Mutating an antibody Fv against ATP synthase subunit delta

The target was ATP synthase subunit delta from Streptococcus sanguinis: MDKKQYAIIEKYALPFVQTVFEKGQQEDVFEKLSQIKAVFAETGLADFLSHIGISDHEKEKSLRLFQNSGSQLLDNLIEIVILNHREDLFYEIVLESQHQLEKISNEFEVTLRSVQPLTASQKEKIRPIIEQKMGLKVRSLKEELDSSLIGGFVISANNKTIDASIKRQLQVIKEKLK

The starting Fv, numbered sequentially along each chain, was: VH: EVKLLESGPGLVQPSQTLSLTCTVSGFSLTKSHISWVRQPPGKGLEWIAAIYAAGSTDYNSALKSRLSINRDTSKSQVFLKMNSLQTEDTAIYFCTRGGSKKKEGYWGPGTMVTVSS VL: DIQMTQSPPSLSASLGDKVTITCQASQDISDKVAWYQQKPGKAPRQLIRYASELSLGTPSRFSGSGSGRDFSFSISNVASEDIASYYCLQGRGELTFGAGTKLEIK

The predicted pose of the binder on its target:
């Protein structure tokens, strides 16, 4: 994502999130944003909205399906995105808005990448370590399998990464042997 | 592997109907948007029509009265018909799946259509 | 109908040059411009979308800029494989291409 697009995305997300917070609607809006993300994950809508060869009218129709959400603030955000013809950035605005809500609460979805799933006992032990090391609360722990790590794990949240993989350790050893 | 391939009649006479087929592979028509673009010999590009993943269609407004775009998703085919052909409809006709943030754009090699008595 | 006035219609460059092509829209189209490359005898390929975003697989020596009505496309360090015609496309309304620019290498 280039710096120009990110600046545009922030122009929508930051004022929206600030208003949501001022009105005490953080939990309701966070849940509604999650529901929108689920639709994007299950469909080709992100590609549709970002396709320069599709008319603004067709993109507008698609976004209006999310209006009447039960949140006046979210419905207003959607209307502003449509009026400014920025349907192409809507998914990114949703992602950034949710990220900003996480930053306000200091409670994040944490991604754990590993070669094999961790046991329930391992997850229980690692949660307080993550919170201490990253200075945040864990909202949820999302596991992703990544056989390229060879072993160990990588933890990501709030644009921070803790890399405790065997792949990383082997790379460090290779550099020392040069 | 993503591929698009146009097929058509090559030579047609004025006033006849053009029928073109775009056969695709490596992706689903129900999750992709297909457009037709033409290029007269030695000239630039002109967008003609599109059919979207959900089945809705768009047409070049100057050509709309003569155009029809349809598809058969089970055969991975998109069809373009153009009525009342004239010599200025002579062009290479391309079908294309446009690119997005996550998907690379692809074009067929094009099929030449010559409209001549 | 939105028209794209593209210039120049042709240009000649030496290897390693930087070249710039412009398009002017007949009305405000925000950043809804794409740039296409068409090598001789080949289908077009999208290089730039939304005025400045590189399409997947586009080398970084290609760039685009502009907003509103005035847009530019540049190739830095021109190479022999850049011999092609280049077209802008507006995506605000019904899709229209510029007339094209033919790039030749001296």
């Amino acid at each position: 994502m280039d710096k120009k697009q990110y600046a545009i995305i922030e122009k929508y997300a930051l004022p929206f999130v600030q208003t949501v917070f001022e009105k005490g609607q953080q939990e309701d809006v966070f849940e509604k944003l999650s529901q929108i993300k689920a639709v994007f994950a299950e469909t080709g809508l992100a590609d549709f909205l970002s396709h320069i060869g599709i008319s603004d009218h067709e993109k507008e129709k698609s976004l209006r399906l999310f209006q009447n959400s039960g949140s006046q603030l979210l419905d207003n955000l959607i209307e502003i995105v449509i009026l400014n013809h920025r349907e192409d950035l809507f998914y990114e605005i949703v992602l950034e808005s949710q990220h900003q809500l996480e930053k306000i609460s200091n409670e994040f979805e944490v991604t754990l990448r590993s070669v094999q799933p961790l046991t329930a006992s391992q997850k229980e032990k690692i949660r307080p370590i993550i919170e201490q090391k990253m200075g945040l609360k864990v909202r949820s722990l999302k596991e992703e399998l990544d056989s390229s790590l060879i072993g160990g794990f990588v933890i990501s949240a709030n644009n921070k990464t803790i890399d405790a993989s065997i792949k990383r350790q082997l790379q460090v050893i290779k550099e020392k042997l040069k | 592997e993503v591929k698009l391939l146009e097929s058509g009649p090559g030579l047609v006479q004025p006033s006849q109907t053009l029928s073109l087929t775009c056969t695709v592979s490596g992706f689903s028509l129900t999750k992709s948007h297909i457009s037709w673009v033409r290029q007269p010999p030695g000239k630039g590009l002109e967008w003609i029509a599109a059919i979207y993943a959900a089945g809705s269609t768009d047409y070049n407004s100057a050509l709309k009265s003569r155009l029809s775009i349809n598809r058969d998703t089970s055969k991975s085919q998109v069809f373009l018909k153009m009525n009342s052909l004239q010599t200025e409809d002579t062009a290479i006709y391309f079908c294309t799946r446009g690119g997005s943030k996550k998907k690379e754009g692809y074009w067929g090699p094009g099929t030449m259509v010559t409209v001549s008595s | 109908d939105i028209q794209m006035t593209q210039s120049p219609p042709s240009l000649s460059a030496s290897l390693g040059d930087k070249v710039t092509i412009t398009c002017q829209a007949s009305q405000d189209i925000s950043d809804k411009v794409a740039w296409y490359q068409q090598k001789p005898g080949k289908a077009p390929r999208q290089l730039i979308r939304y005025a400045s975003e590189l399409s997947l697989g586009t080398p970084s020596r290609f760039s685009g800029s502009g907003s509103g009505r005035d847009f530019s496309f540049s190739i830095s360090n021109v190479a022999s494989e850049d011999i092609a015609s280049y077209y802008c496309l507006q995506g605000r309304g019904e899709l229209t291409f510029g007339a094209g620019t033919k790039l030749e290498i001296k």

All structures and binding effects described here came from prediction, not from laboratory measurement.

The first step made light-chain Y50->K and S52->Y, and binding was expected to decrease relative to the starting design. Light-chain Y50, in CDR-L2, had lain against target S50, I52 and D88, hydrogen-bonding to the S50 backbone and to K59, while light-chain S52 only grazed target D2. The variant could not be placed reliably, so losing the well-connected tyrosine was only a plausible cause.

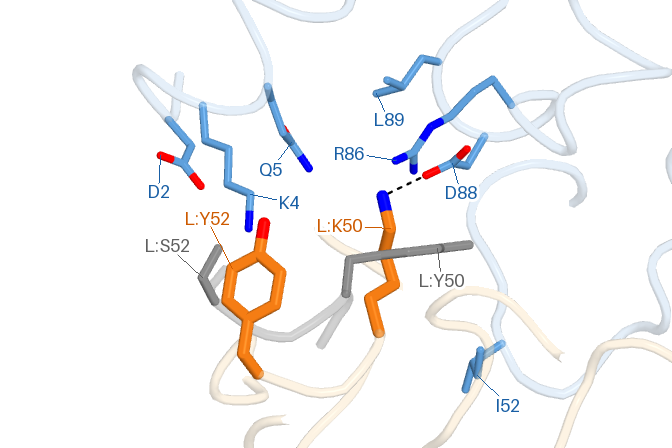
Light-chain Y50->K and S52->Y near target D2, I52 and D88, with old side chains gray, new ones orange and target residues blue. In every panel, a dashed line is a polar contact in that particular model; the discussion ignores those that don't recur across predictions.

Next came heavy-chain S32->N and light-chain L95->A, a form predicted to perform far better than the starting design. Heavy-chain position 32 made no consistent contact with either side chain. In CDR-L3, the leucine had rested on target G53, which the alanine hardly reached. Light-chain R92 gained a backbone hydrogen bond with target D56, and heavy-chain D58 came against target E58. Removing bulk may have let the loop settle closer, though the mutations were not separated. Both were carried forward.

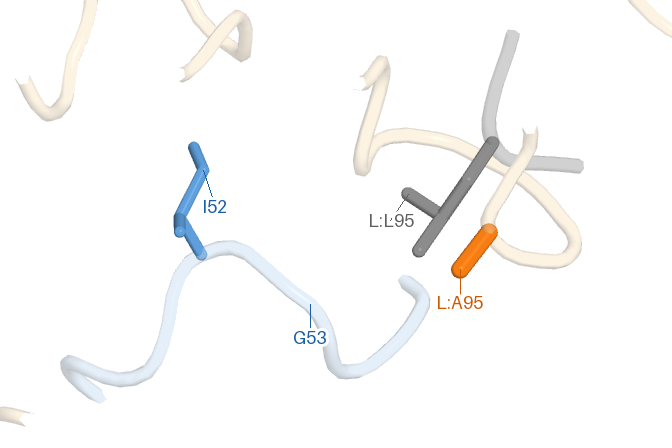
Light-chain L95->A beside target I52 and G53.

With light-chain Y50->H and G93->H, binding would probably have been much weaker than in the best design so far. The histidine at 50 still met target S50 and D88, but lost the I52 contact and the tyrosine's hydrogen bonds, presumably through its shorter reach. Light-chain position 93 only brushed target S55 either way, and light-chain K32 stopped packing against target D56 and approached the like-charged K59.

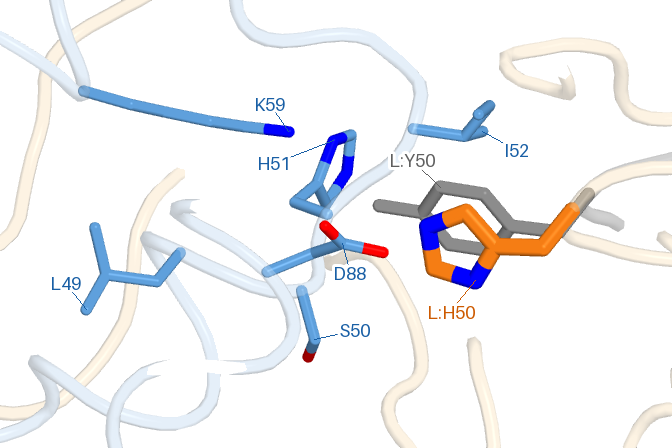
Light-chain Y50->H among target S50, I52, K59 and D88.

After heavy-chain H33->L and K101->Y, the model showed a loss in affinity. Leucine preserved the CDR-H1 packing against target H51 and I54 but could not hydrogen-bond to H51. In CDR-H3, tyrosine gave up the lysine's salt bridge to target E92 for a glancing contact with S50. A new salt bridge from light-chain K32 to target D88 apparently did not repay these polar losses.

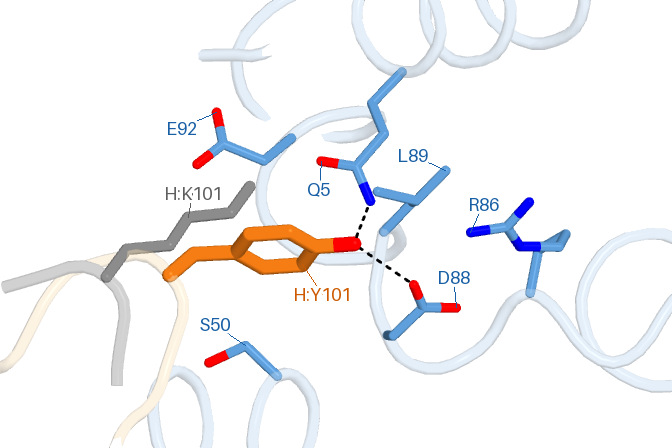
Heavy-chain K101->Y near target S50 and E92.

Once light-chain G91->S and E94->T were introduced, binding was expected to fall sharply. Light-chain G91 had sat at the edge of contact with target I52, I54, S55 and D56, and light-chain E94 just reached target S55. No dependable pose emerged, and such faint contacts did not explain the loss, although a glycine so near the target loop might have left no room for a side chain.

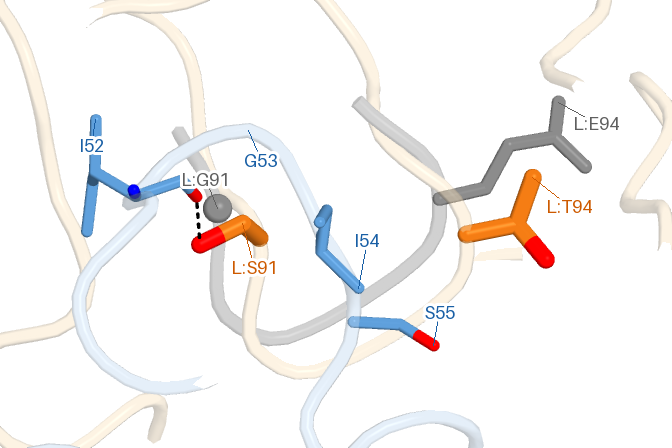
Light-chain G91->S and E94->T alongside target I52, G53, I54 and S55.

The light-chain D31->N and G91->A form was predicted to perform far worse than the best design so far. Asparagine removed the charge behind the CDR-L1 salt bridge from D31 to target R86, and alanine added only a methyl at light-chain 91. Again the pose was unresolved. The shared loss of glycine suggested a need for its small size or backbone freedom, though the salt bridge could also have mattered.

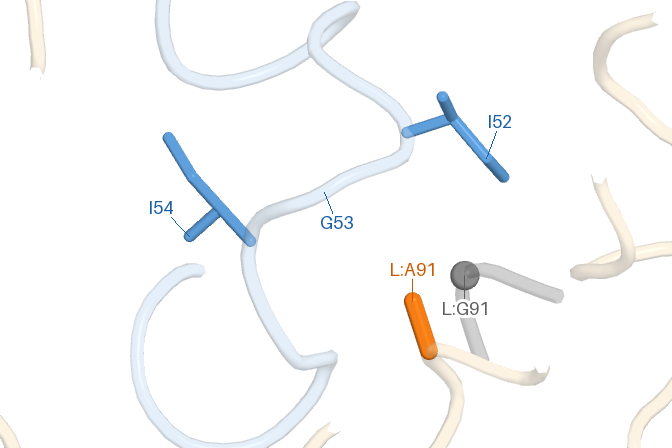
Light-chain G91->A facing target I52, G53 and I54.

Heavy-chain G98->Y with light-chain R92->Q would probably have compromised binding. Where glycine had scarcely met target H51, tyrosine packed against H51, G53 and I54, but heavy-chain K103 lost its packing on target D47. The glutamine kept the backbone hydrogen bond to target D56 while losing arginine's salt bridge to it and the contact with H85. Those losses seemed to outweigh the added aromatic surface.

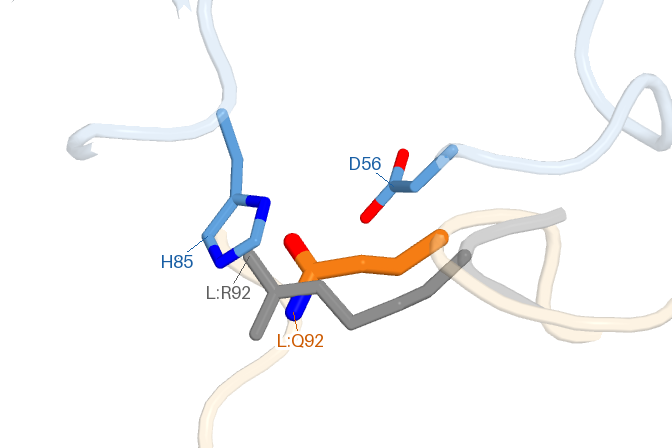
Light-chain R92->Q with target D56 and H85.

After light-chain V33->D and R92->H, the binder showed a predicted gain in affinity. Light-chain position 33 remained marginal to target I52. Histidine replaced the salt bridge to target D56 with a hydrogen bond, retained the backbone bond, and packed against both D56 and H85. Light-chain E53 also regained a hydrogen bond to target Q5. A compact polar ring seemed to suit this spot, though the aspartate might have contributed. This became the best design so far.

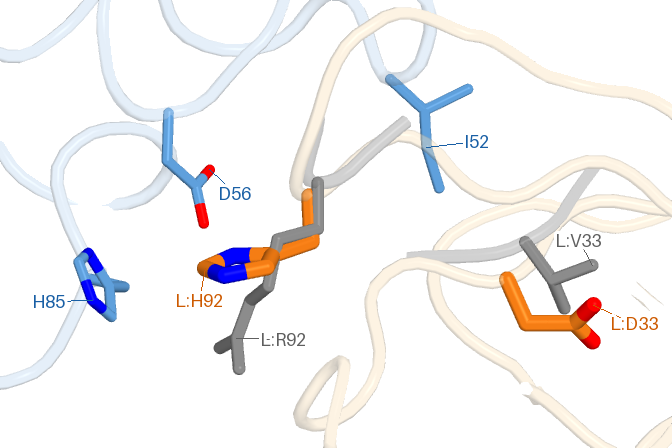
Light-chain R92->H and V33->D with target I52, D56 and H85.

With heavy-chain Y52->W and light-chain G91->F, binding was expected to drop steeply. The CDR-H2 tyrosine had covered the hydrophobic target residues F48 and I54, and the glycine had skirted the loop from target I52 to D56. The model found no convincing placement. Either larger ring could have crowded the interface, and the result matched the earlier replacements of light-chain G91.

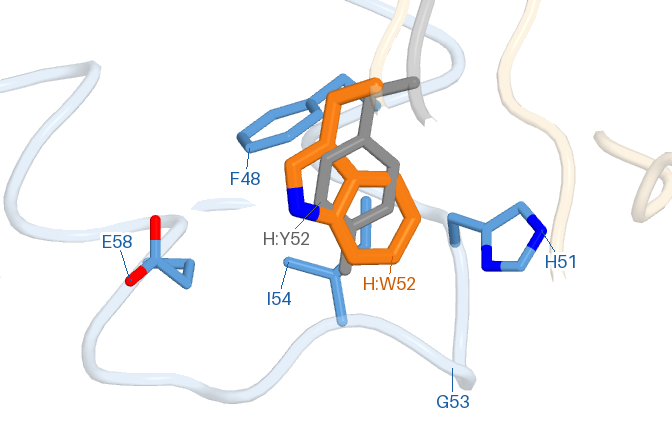
Heavy-chain Y52->W near target F48, I54 and E58.

The light-chain Y50->F and E53->D form performed worse in the prediction than the best design so far. Phenylalanine kept the packing on target S50, I52 and D88 but lost the hydrogen bonds to S50 and K59, and light-chain R49 also let go of the target S50 backbone. Aspartate still hydrogen-bonded to target Q5 but brought its charge close to target D2. The missing hydroxyl and this repulsion were both reasonable explanations.

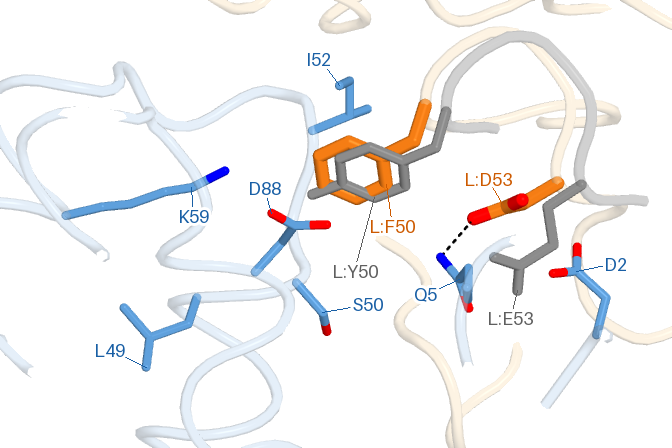
Light-chain Y50->F and E53->D with target D2, Q5, S50, I52, K59 and D88.

Heavy-chain D58->E with light-chain Y50->K would probably have weakened binding greatly. Glutamate added a hydrogen bond to target S55 but stayed against the like-charged target E58. Lysine formed a salt bridge with target D88 while giving up the tyrosine's contacts with S50, I52 and K59. A charge pair appeared to be a poor substitute for a ring that served both polar and hydrophobic neighbors.

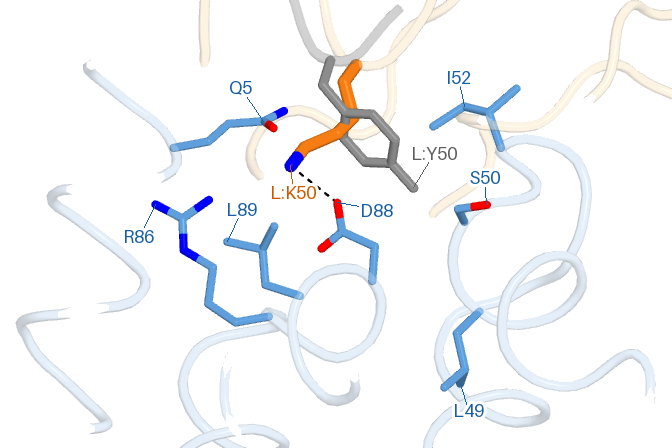
Light-chain Y50->K near target S50, I52 and D88.

After heavy-chain G99->D and light-chain E53->Q, the modelled affinity rose. The aspartate just reached target H51, where glycine had made no lasting contact, and nearby heavy-chain K101 gained a backbone hydrogen bond to target S50. Glutamine lost the hydrogen bond to target Q5 and only skimmed D2 and Q5. Removing an acid near target D2 may have helped, as may a shift in CDR-H3. Both mutations were kept.

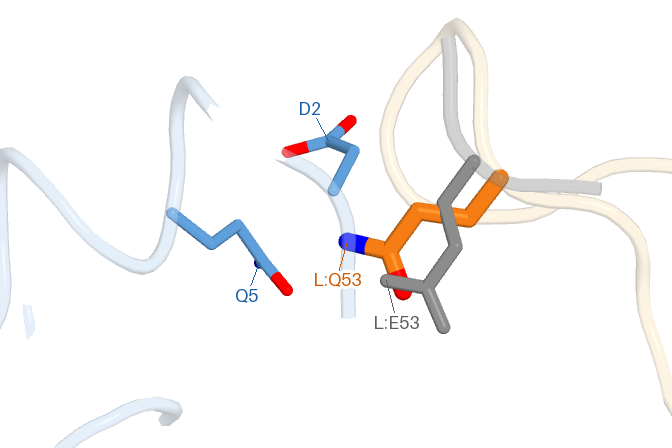
Light-chain E53->Q beside target D2 and Q5.

Once heavy-chain S100->Y and light-chain S52->Y were made, binding was expected to stay about level. The heavy-chain tyrosine traded serine's hydrogen bond to target D47 for packing on D47 and H51. The light-chain tyrosine, at a previously idle position, hydrogen-bonded to target D2 and lay against D2 and K4. Heavy-chain H33, however, lost its contact with target D47 and its bonds to the G44 and F48 backbones. Gains and losses seemed to cancel, and neither mutation was retained.

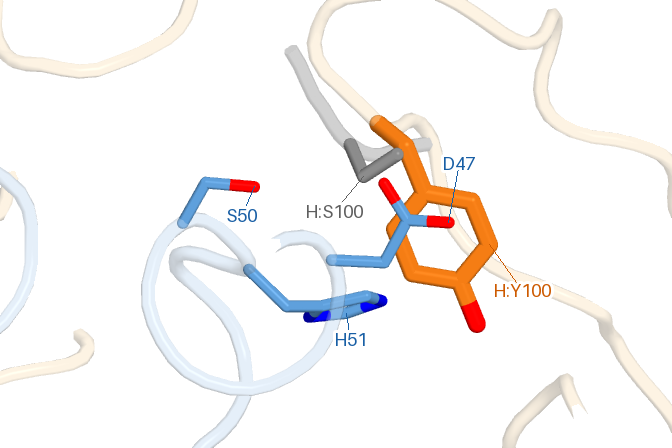
Heavy-chain S100->Y with target D47, S50 and H51.

The heavy-chain Y52->L and light-chain D33->V form was predicted to do worse than the best design so far. Leucine still covered target F48 and I54, and valine was as peripheral to target I52 as aspartate had been. The direct contacts therefore explained little, although heavy-chain H33 lost packing against target D47, as did light-chain H92 against target D56.

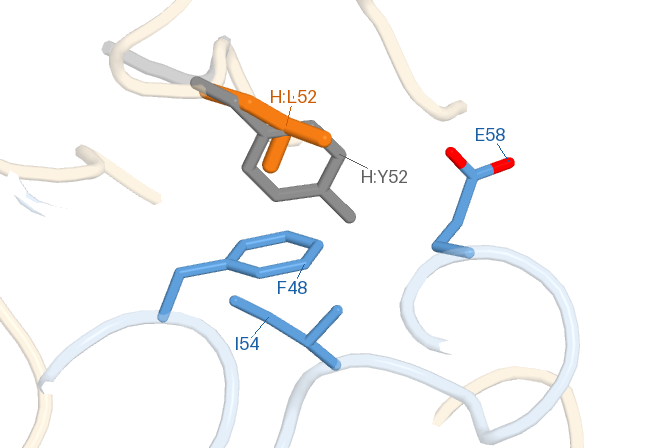
Heavy-chain Y52->L near target F48, I54 and E58.

Light-chain Y50->T with L89->S would probably have compromised binding severely. Threonine was presumably too short to span target S50, I52, K59 and D88 as tyrosine had, while light-chain L89 had made only fleeting contact with target I52 and G53. With no trustworthy pose, the cause remained uncertain, but the result agreed with the other replacements of light-chain Y50.

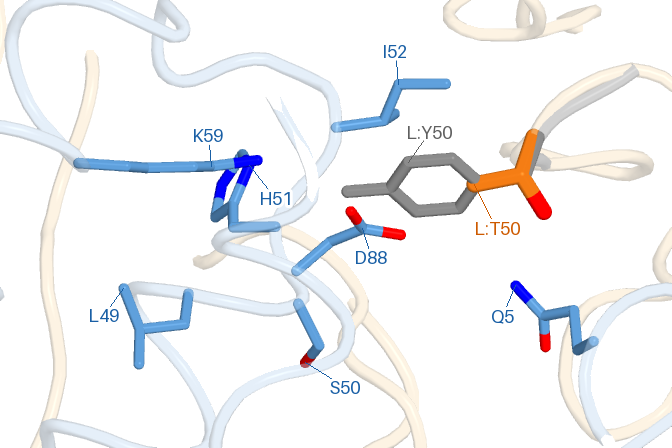
Light-chain Y50->T, laid onto the earlier design's pose, with target S50, I52, K59 and D88.

After light-chain Q53->E and H92->R, both reversions, the binder showed a predicted loss in affinity. Glutamate recovered the hydrogen bond to target Q5. Arginine restored the salt bridge to target D56 and hydrogen-bonded to H85, but no longer packed against D56. The histidine's close fit, the glutamine's neutrality, or both seemed to be worth more than these polar links.

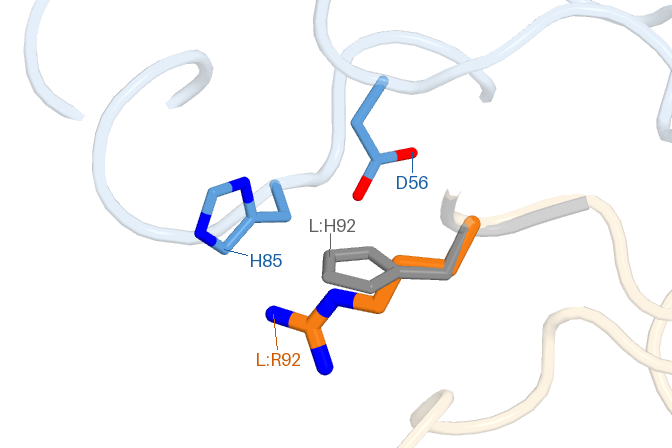
Light-chain H92->R with target D56 and H85.

The best design overall carried heavy-chain S32->N and G99->D with light-chain V33->D, E53->Q, R92->H and L95->A. It was predicted to bind far better than the starting design, with moderate confidence in the interface.

Its sequence was: VH: EVKLLESGPGLVQPSQTLSLTCTVSGFSLTKNHISWVRQPPGKGLEWIAAIYAAGSTDYNSALKSRLSINRDTSKSQVFLKMNSLQTEDTAIYFCTRGDSKKKEGYWGPGTMVTVSS VL: DIQMTQSPPSLSASLGDKVTITCQASQDISDKDAWYQQKPGKAPRQLIRYASQLSLGTPSRFSGSGSGRDFSFSISNVASEDIASYYCLQGHGEATFGAGTKLEIK

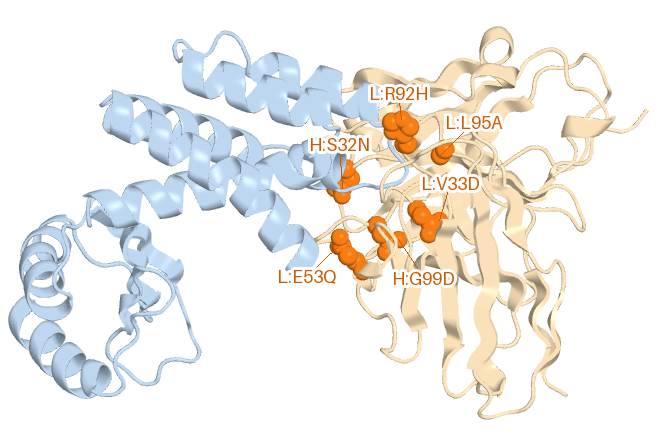
The final complex, with the target pale blue, the binder pale orange and side chains that differ from the start as orange spheres.

Because mutations came in pairs, preferences at single positions remained inferences. The predictions favored a binder that fitted closely around the target stretch from D47 to K59. On the light chain, that meant tyrosine at 50, offering a ring and a hydroxyl to target S50, I52, K59 and D88, and histidine at 92 against target D56 and H85. They also favored glycine at light-chain 91, a small residue at 95 and a neutral one at 53. On the heavy chain, they favored hydrogen-bonding H33 beside target G44 and F48, and aromatic Y52 over target F48 and I54.

Complementary charges completed the modelled interface: heavy-chain K101 with target E92, heavy-chain K103 with target D47, light-chain D31 with target R86, and light-chain K32 with target D56. The predictions argued against replacing light-chain Y50, adding any side chain at light-chain 91, placing an acid near target D2, or giving up established polar contacts merely to add bulk.